Mutating a nanobody against a ferredoxin from the TACK group

The surface that the nanobody covers on this TACK-group ferredoxin consists mostly of loops, together with a little strand and the edge of a helix. It mixes nonpolar side chains with polar and acidic ones. All structures and outcomes described here come from computational prediction, and real binding may differ.

The target sequence is: MAISVDIKACSGCGTCELVCALKHFGVHNPRKSAIRIMPPTSDRPWNVPVVCRQCAKPKCAEECPVNAIYKAEGGVVLVDQESCIGCRACAEACPFGAIFFHPEVLSPIKCDLCGGEPECVKWCPTGALSLKNPLALGDEARQRTARAMTGVLR

The starting nanobody is: QVQLVESGGGLVQAGGSLRLSCAASGSFRSINSMGWYRQAPGKQRELVAVIKDNGSTYYADSVEGRSTISSDNAKNTVYLQLSSLKPEDTAVYYCNALVELLEHPGYRPRYWGQGTQVTVSS

Computed backbone of the complex, before any changes:
Amino acid sequence: MAISVDIKACSGCGTCELVCALKHFGVHNPRKSAIRIMPPTSDRPWNVPVVCRQCAKPKCAEECPVNAIYKAEGGVVLVDQESCIGCRACAEACPFGAIFFHPEVLSPIKCDLCGGEPECVKWCPTGALSLKNPLALGDEARQRTARAMTGVLR
Amino acid sequence: QVQLVESGGGLVQAGGSLRLSCAASGSFRSINSMGWYRQAPGKQRELVAVIKDNGSTYYADSVEGRSTISSDNAKNTVYLQLSSLKPEDTAVYYCNALVELLEHPGYRPRYWGQGTQVTVSS
């Protein structure tokens, strides 16, 4: 399972950042959130929620020098905070930039799916976020590409 | 199921050496990495050393230069050689491993052993 993002539905409201930080750290600080909204730029005029994709072969786990990151039964990628040394190699290894750090937190801030009931999905007002099987995510991307190439909306 | 069994702990005099062993048993495809942690009375558990399946090693500063982690892949066993032991090395030493299961390819759950006591007397 992983958080699926429908970029076209995201309003950029930031509710997901606040509820995520509240769930995991008890604060409304979006800089302690495991999901981050990348705001529009002149070259990219839409919001992009960035969150861990729960990879089948997670680069973050492969590059962890101390075995602190692992893929648990059920498919979620977890961080053992007792083992973590704070080296940040995992953030450099993530191809999606979905691992964050905060000066007050030694270990990486990364989505753990909230134990299967993600607060960000629950509170997203537009339905841009959903909990889906990672294998289905690739198929959805391929279908979107195919539709775009055929001009079906025209 | 996967089990990790530590051995080789005991009482040793300061300046001495000790070799800890951790053997993995049970039903699994492969061991991705193994490591050693320790917990002294009244302290938090701390990392000692890790060896990954590609041969890479990591050592905590507290044991660098006095320890060697190695593996025997045929026996699914990892060893921690500690030398120049000090009373502050007294702790329960725990083995841990990331193990790829036969029934769930790609899953690499983490397993811990029960621990072995190392006591260093002055």

Residues are numbered sequentially along each chain, without an antibody numbering scheme. Each round mutates the baseline, meaning the best design so far, and is compared with it.

1. V50T is predicted to render the binder less potent at binding the target. In the baseline, V50 of CDR2 rests against the target's V66, but the variant cannot be placed reliably. Threonine is about the size of valine, with a hydroxyl in place of a methyl group, so the likely cost is putting a polar group against a nonpolar partner. The starting design is kept.

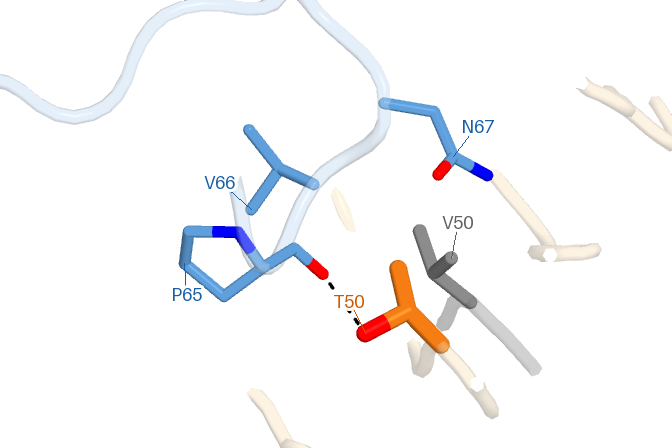
V50T near target P65, V66 and N67, with the old side chain in gray, the new one in orange and target residues in blue. In every panel, a dashed line is a polar contact in that particular model; the description keeps to bonds found in a majority of the models.

2. Together, L98H, G106P and Y107R reduce predicted binding relative to the baseline. All lie in CDR3, where L98 leans on the target's N67 and Y70, G106 grazes A56 and K71, and Y107 lies along K71, E73, G74 and G75. The variant has no dependable binding position. Added polarity or a stiffer loop could be responsible, but the mutations cannot be judged separately, and none is retained.

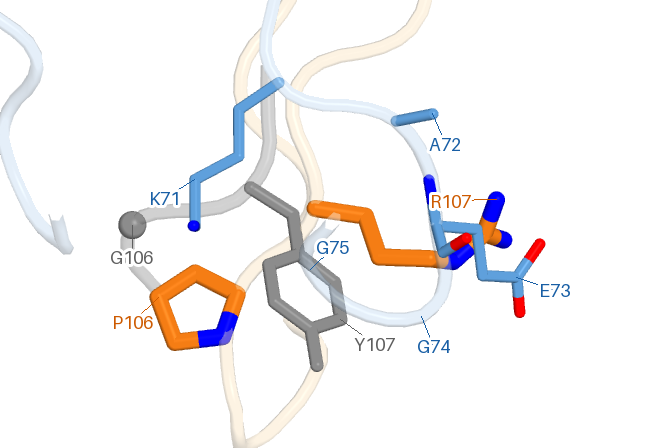
Y107R and G106P, overlaid on the earlier design's pose, near target K71 through G75.

3. Computationally, the binder carrying L98G binds unfavorably compared with the baseline. Glycine removes the side chain that meets the target's N67 and Y70, and the model no longer settles on a complex. Lost nonpolar contact and a looser backbone are both plausible causes. Leucine stays.

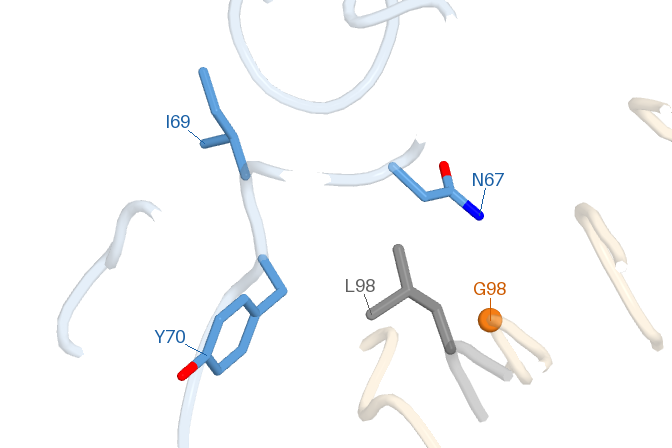
L98G near target N67, I69 and Y70.

4. Were the binder to take on K52R, the expected result would be a loss of binding. K52, in CDR2, donates a hydrogen bond to the backbone of the target's E62, whereas the arginine's contacts are uncertain. Since the charge is preserved, the broader tip of arginine may simply fit less well. The mutation is dropped.

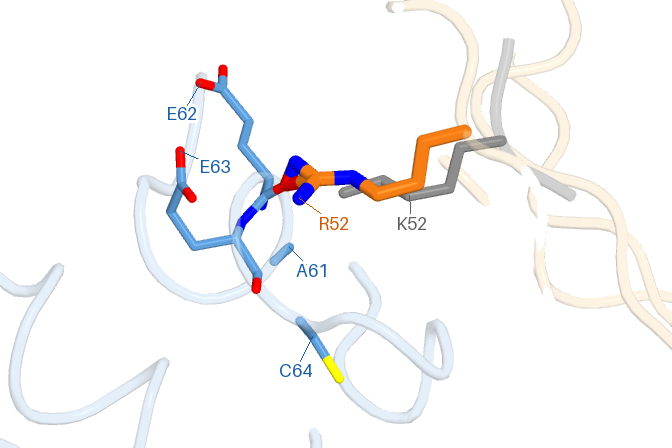
K52R near target A61, E62, E63 and C64.

5. It seems from the prediction that Y58V, placed in the baseline, is unfavorable to binding. The ring of Y58 in CDR2 covers a nonpolar patch formed by the target's P65, V66 and I85. No convincing complex emerges with valine, which is also nonpolar but probably too short to span the patch. Tyrosine is kept.

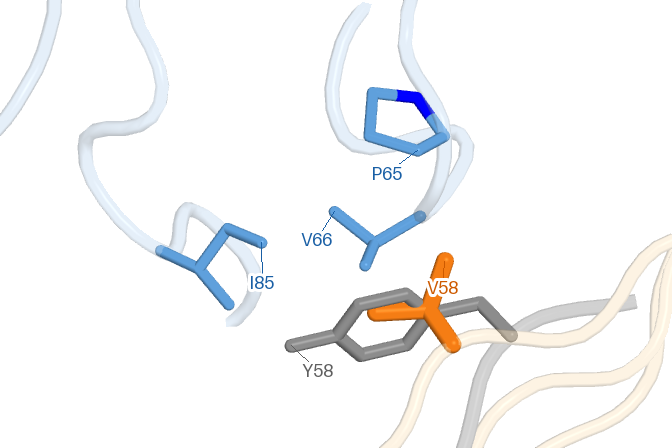
Y58V near target P65, V66 and I85.

6. K52R, L98I and R110M jointly render the binder less potent in the model. In the baseline, K52 bonds to the target's E62 backbone, while L98 and CDR3 residue R110 both touch N67 and Y70. R110 also donates a hydrogen bond to the N67 backbone, which a methionine side chain cannot do. The variant's placement is unresolved, and because K52R is unfavorable alone, little follows about the other two mutations. All are discarded.

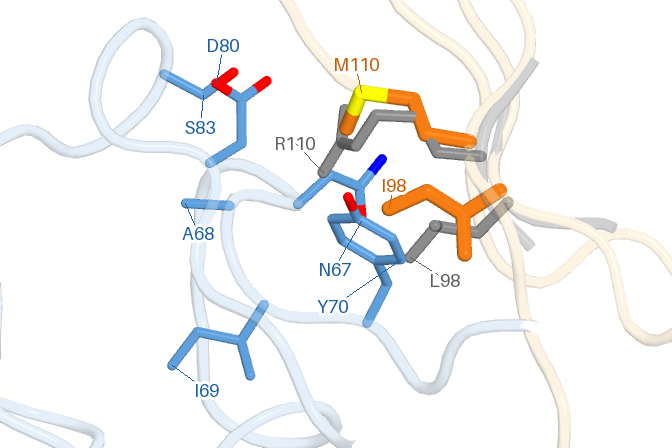
R110M and L98I, overlaid on the earlier design's pose, near target N67, Y70, D80 and S83.

7. What R108K does to predicted binding is essentially nothing. R108 in CDR3 forms a main-chain hydrogen bond with the main chain of the target's K71, which lysine could in principle preserve. The variant is not placed with confidence, however, so that explanation remains tentative. The baseline is unchanged.

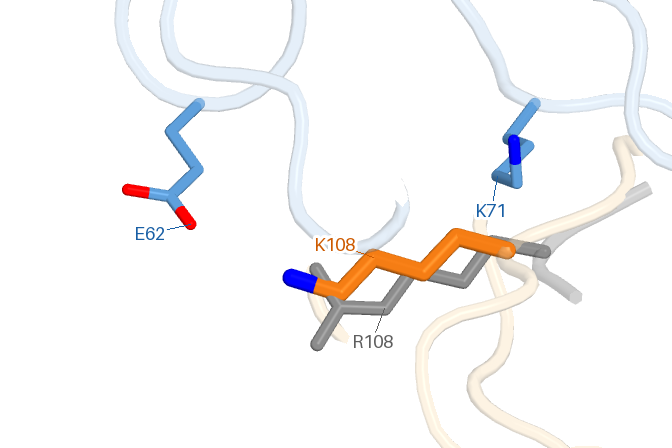
R108K near target E62 and K71.

8. In the computation, the binder carrying L98F binds less favorably than the baseline. Phenylalanine keeps the position nonpolar, yet leucine's contact with the target's N67 and Y70 gives way to an uncertain arrangement. Taken with L98G, this suggests a space that needs filling but accommodates a rigid ring poorly. Leucine again stays.

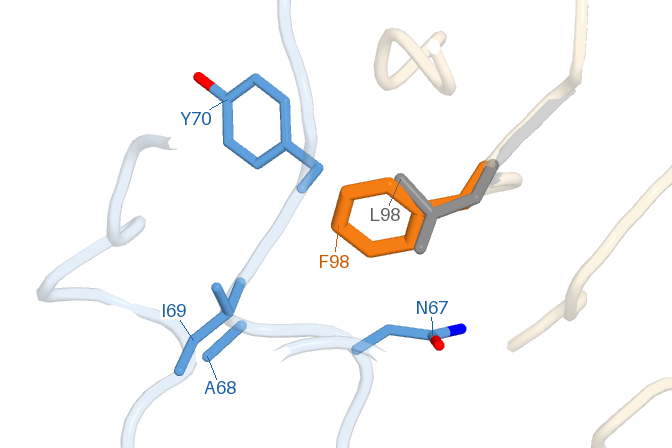
L98F, overlaid on the earlier design's pose, near target N67 through Y70.

9. Were the binder to adopt Y58R, a loss of binding would be expected. A charged, flexible side chain replaces the ring lying over the target's P65, V66 and I85, and no reliable complex results. With valine also unfavorable, the patch appears to prefer a partner that is both broad and largely nonpolar. The mutation is set aside.

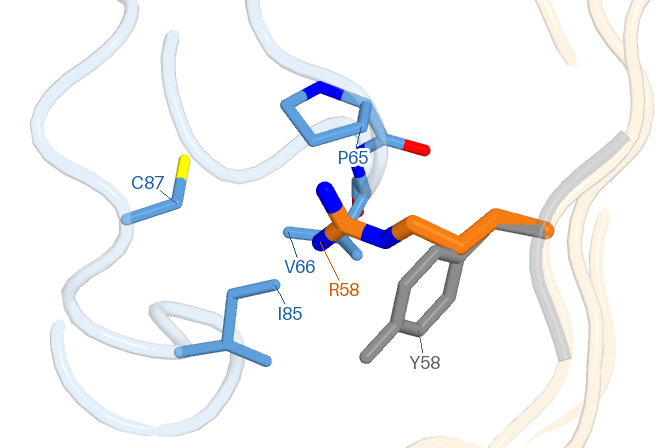
Y58R, overlaid on the earlier design's pose, near target P65, V66, I85 and C87.

10. The combination of V50I, L98M and P109R appears strongly favorable to predicted binding. I50 keeps the contact with the target's V66 using a larger side chain, and M98 touches Y70, where leucine also reached N67. In CDR3, P109 only brushes K71, whereas R109 forms a salt bridge with E73.

Elsewhere, binder S33 settles against N67, K52 bonds to the C64 backbone and Y107 reaches A72, while Y37 loses its bond to the V66 backbone and Y58 its contact with P65. Fuller packing and charge pairing are both plausible contributors, but no single mutation can be credited. The variant becomes the baseline.

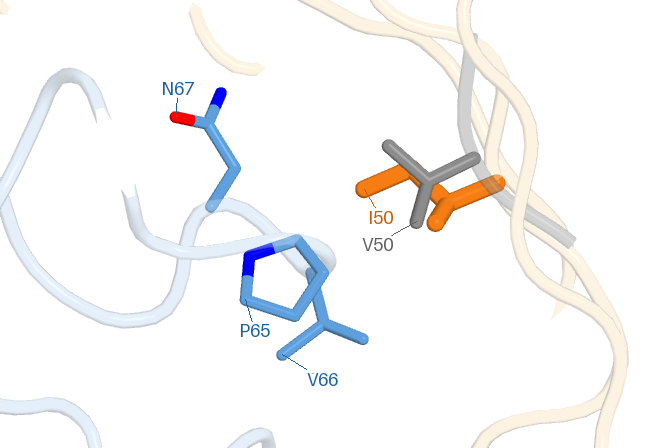
V50I near target P65, V66 and N67.

11. S33A, G106S and R108I together render the binder far less potent in the prediction. Alanine removes the hydroxyl with which S33, in CDR1, bonds to the target's N67. G106 lies only lightly against K71, while R108 touches Y70 and pairs with the K71 main chain. The variant has no well-defined placement, so the lost hydroxyl cannot be separated from possible distortion of CDR3. None of the mutations is kept.

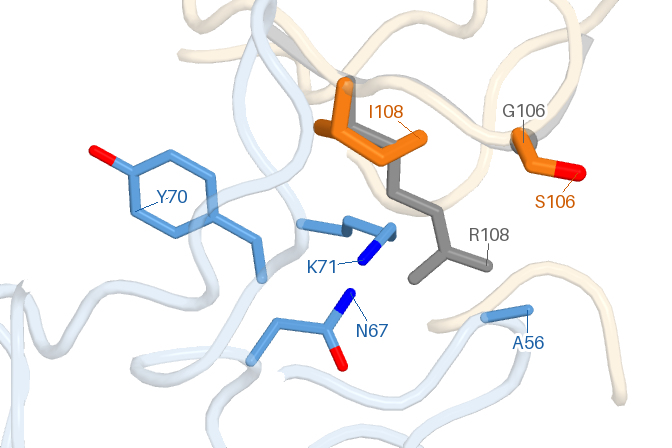
R108I and G106S near target A56, N67, Y70 and K71.

12. L101D sharply reduces predicted binding relative to the baseline. L101 in CDR3 rests against the target's E73, and with aspartate the model finds no trustworthy complex. The mutation probably both removes that packing and sets a negative charge beside another, close to the salt bridge made by R109. Leucine is retained.

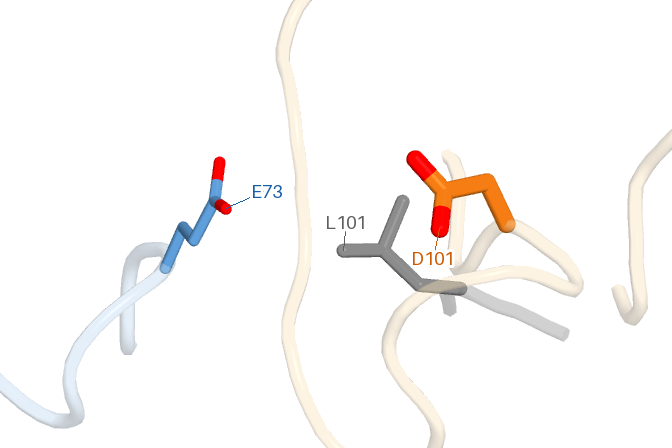
L101D near target E73.

13. Computationally, the binder carrying R108Y binds favorably compared with the baseline. Like arginine, tyrosine touches the target's Y70 and keeps the main-chain bond to K71. In addition, binder N32 gains a hydrogen bond to N67, and R110 comes against Y70. An aromatic ring may make a better neighbor for Y70 and help seat the surrounding residues. This variant is the new baseline.

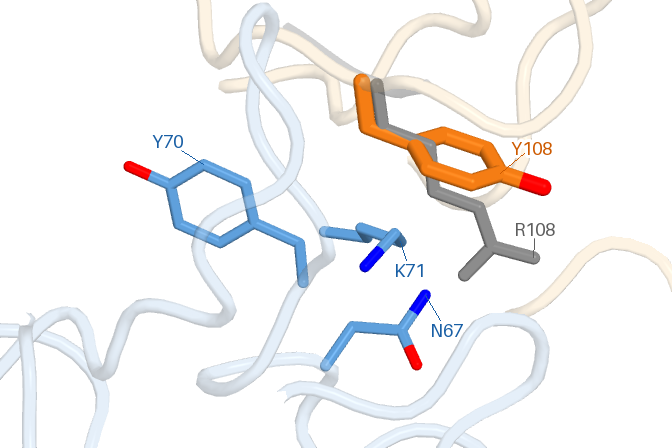
R108Y near target N67, Y70 and K71.

14. Were the binder to take on I50G, the modelled result would be a large loss of binding. Isoleucine lies against the target's V66, whereas glycine makes no lasting contact. Binder K52 gains a bond to N67, but Y37, R45 and R110 lose packing against S83, E82 and Y70, respectively. An empty space beside V66 seems to loosen the wider interface, so I50 stays.

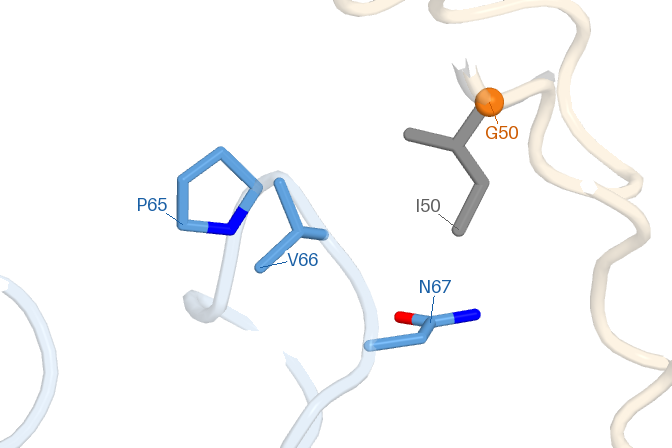
I50G near target P65, V66 and N67.

15. Y108P, placed in the baseline, seems highly unfavorable to predicted binding. Proline only skims the target's Y70 and K71, and the main-chain bond to K71 disappears, as might be expected of a residue with no amide hydrogen and a constrained backbone. Binder N32 loses its bond to N67, R45 loses packing against E82, and Y37 shifts its bond to the S83 backbone. New contacts of L47 with I85 and Y58 with P65 evidently do not compensate. Tyrosine is kept.

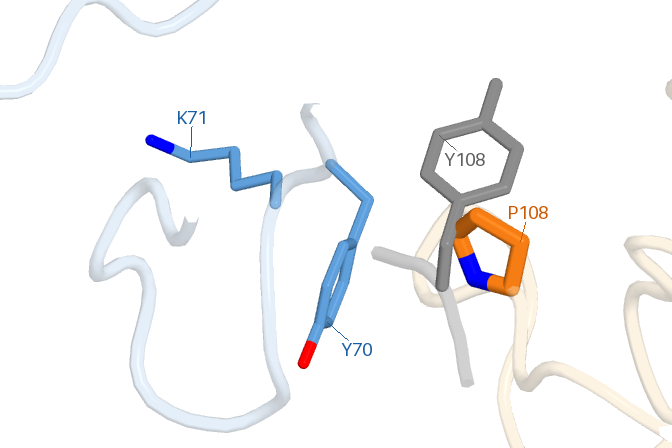
Y108P near target Y70 and K71.

16. M98S is predicted to leave the binder much less potent. In the current baseline, methionine reaches the target's N67 and Y70, while serine holds no consistent contact. The bond from binder N32 to N67 and the packing of R45 against E82 also vanish. As with glycine, a small side chain probably leaves this space unfilled, and the mutation is dropped.

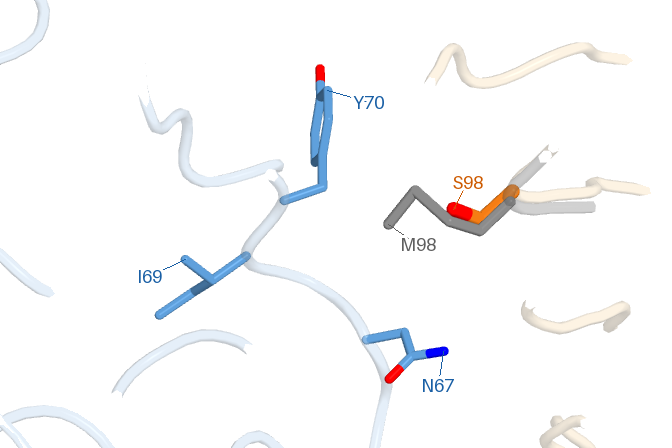
M98S near target N67, I69 and Y70.

17. Y108F does essentially nothing to predicted binding. Phenylalanine preserves both the contact with the target's Y70 and the main-chain bond to K71, although binder W112 loses its contact with E82. The ring therefore seems to matter more than the hydroxyl. The baseline keeps Y108.

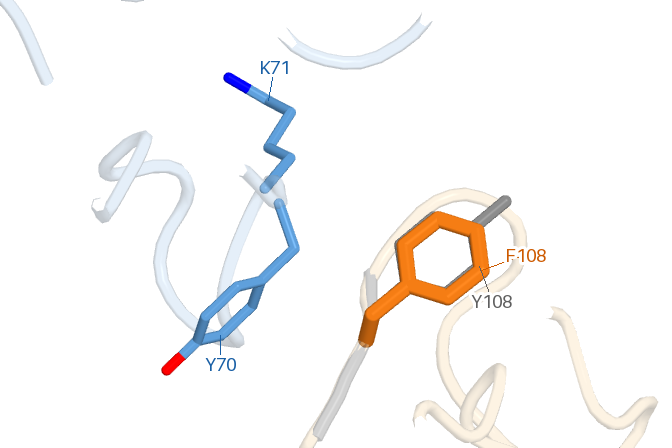
Y108F near target Y70 and K71.

18. In the model, the binder carrying M98L binds more favorably than the baseline. Both side chains touch the target's N67 and Y70, and binder R110 loses a hydrogen bond to S83, so the contacts do not explain the gain. Leucine may fill the space with less flexibility to give up. The mutation restores the starting residue and is carried forward, suggesting that the gain in round 10 owes more to V50I, P109R or both.

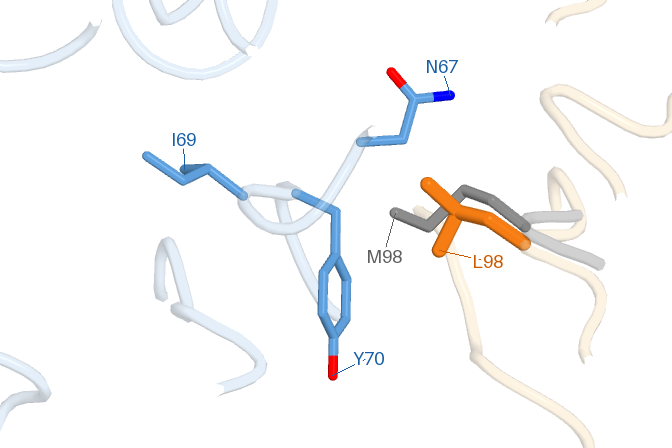
M98L near target N67, I69 and Y70.

The best design overall is that of round 18, which differs from the start by V50I, R108Y and P109R. It is predicted to bind far better than the starting nanobody, with a confidently modelled interface.

Its sequence is: QVQLVESGGGLVQAGGSLRLSCAASGSFRSINSMGWYRQAPGKQRELVAIIKDNGSTYYADSVEGRSTISSDNAKNTVYLQLSSLKPEDTAVYYCNALVELLEHPGYYRRYWGQGTQVTVSS

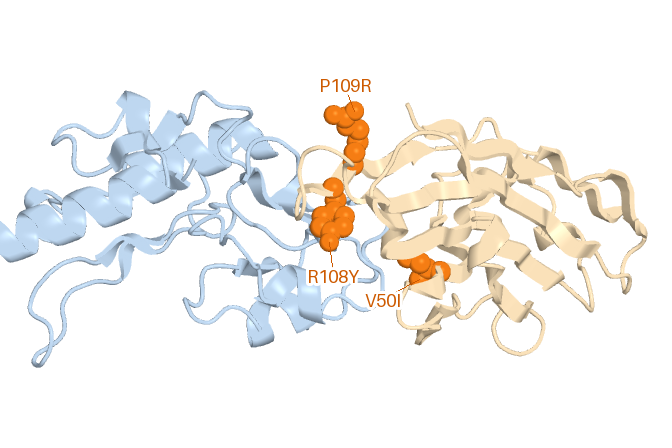
The final complex, with the target in pale blue, the binder in pale orange and the side chains that differ from the start as orange spheres.

The predictions favor a binder that covers the target's V66 and I85 with nonpolar surface, using an aliphatic residue such as isoleucine at 50 and a broad ring at 58, alongside L47. Against N67 and Y70, leucine is the best residue tried at 98. Position 108 does best with an aromatic ring beside Y70 and a main chain able to bond with K71.

Around these contacts, the favored design matches the target's polar groups. Binder N32, S33 and R110 bond to N67, Y37 to S83, and K52 to the C64 backbone. R45, R109 and R110 pair with the acidic E82, E73 and D80, while L101, H104 and Y107 also gather around E73. Most of these polar contacts are not tested individually, so their separate worth is uncertain.

The predictions argue against glycine or threonine at 50, arginine at 52, valine or arginine at 58, very small or aromatic residues at 98, a negative charge at 101, and proline at 108.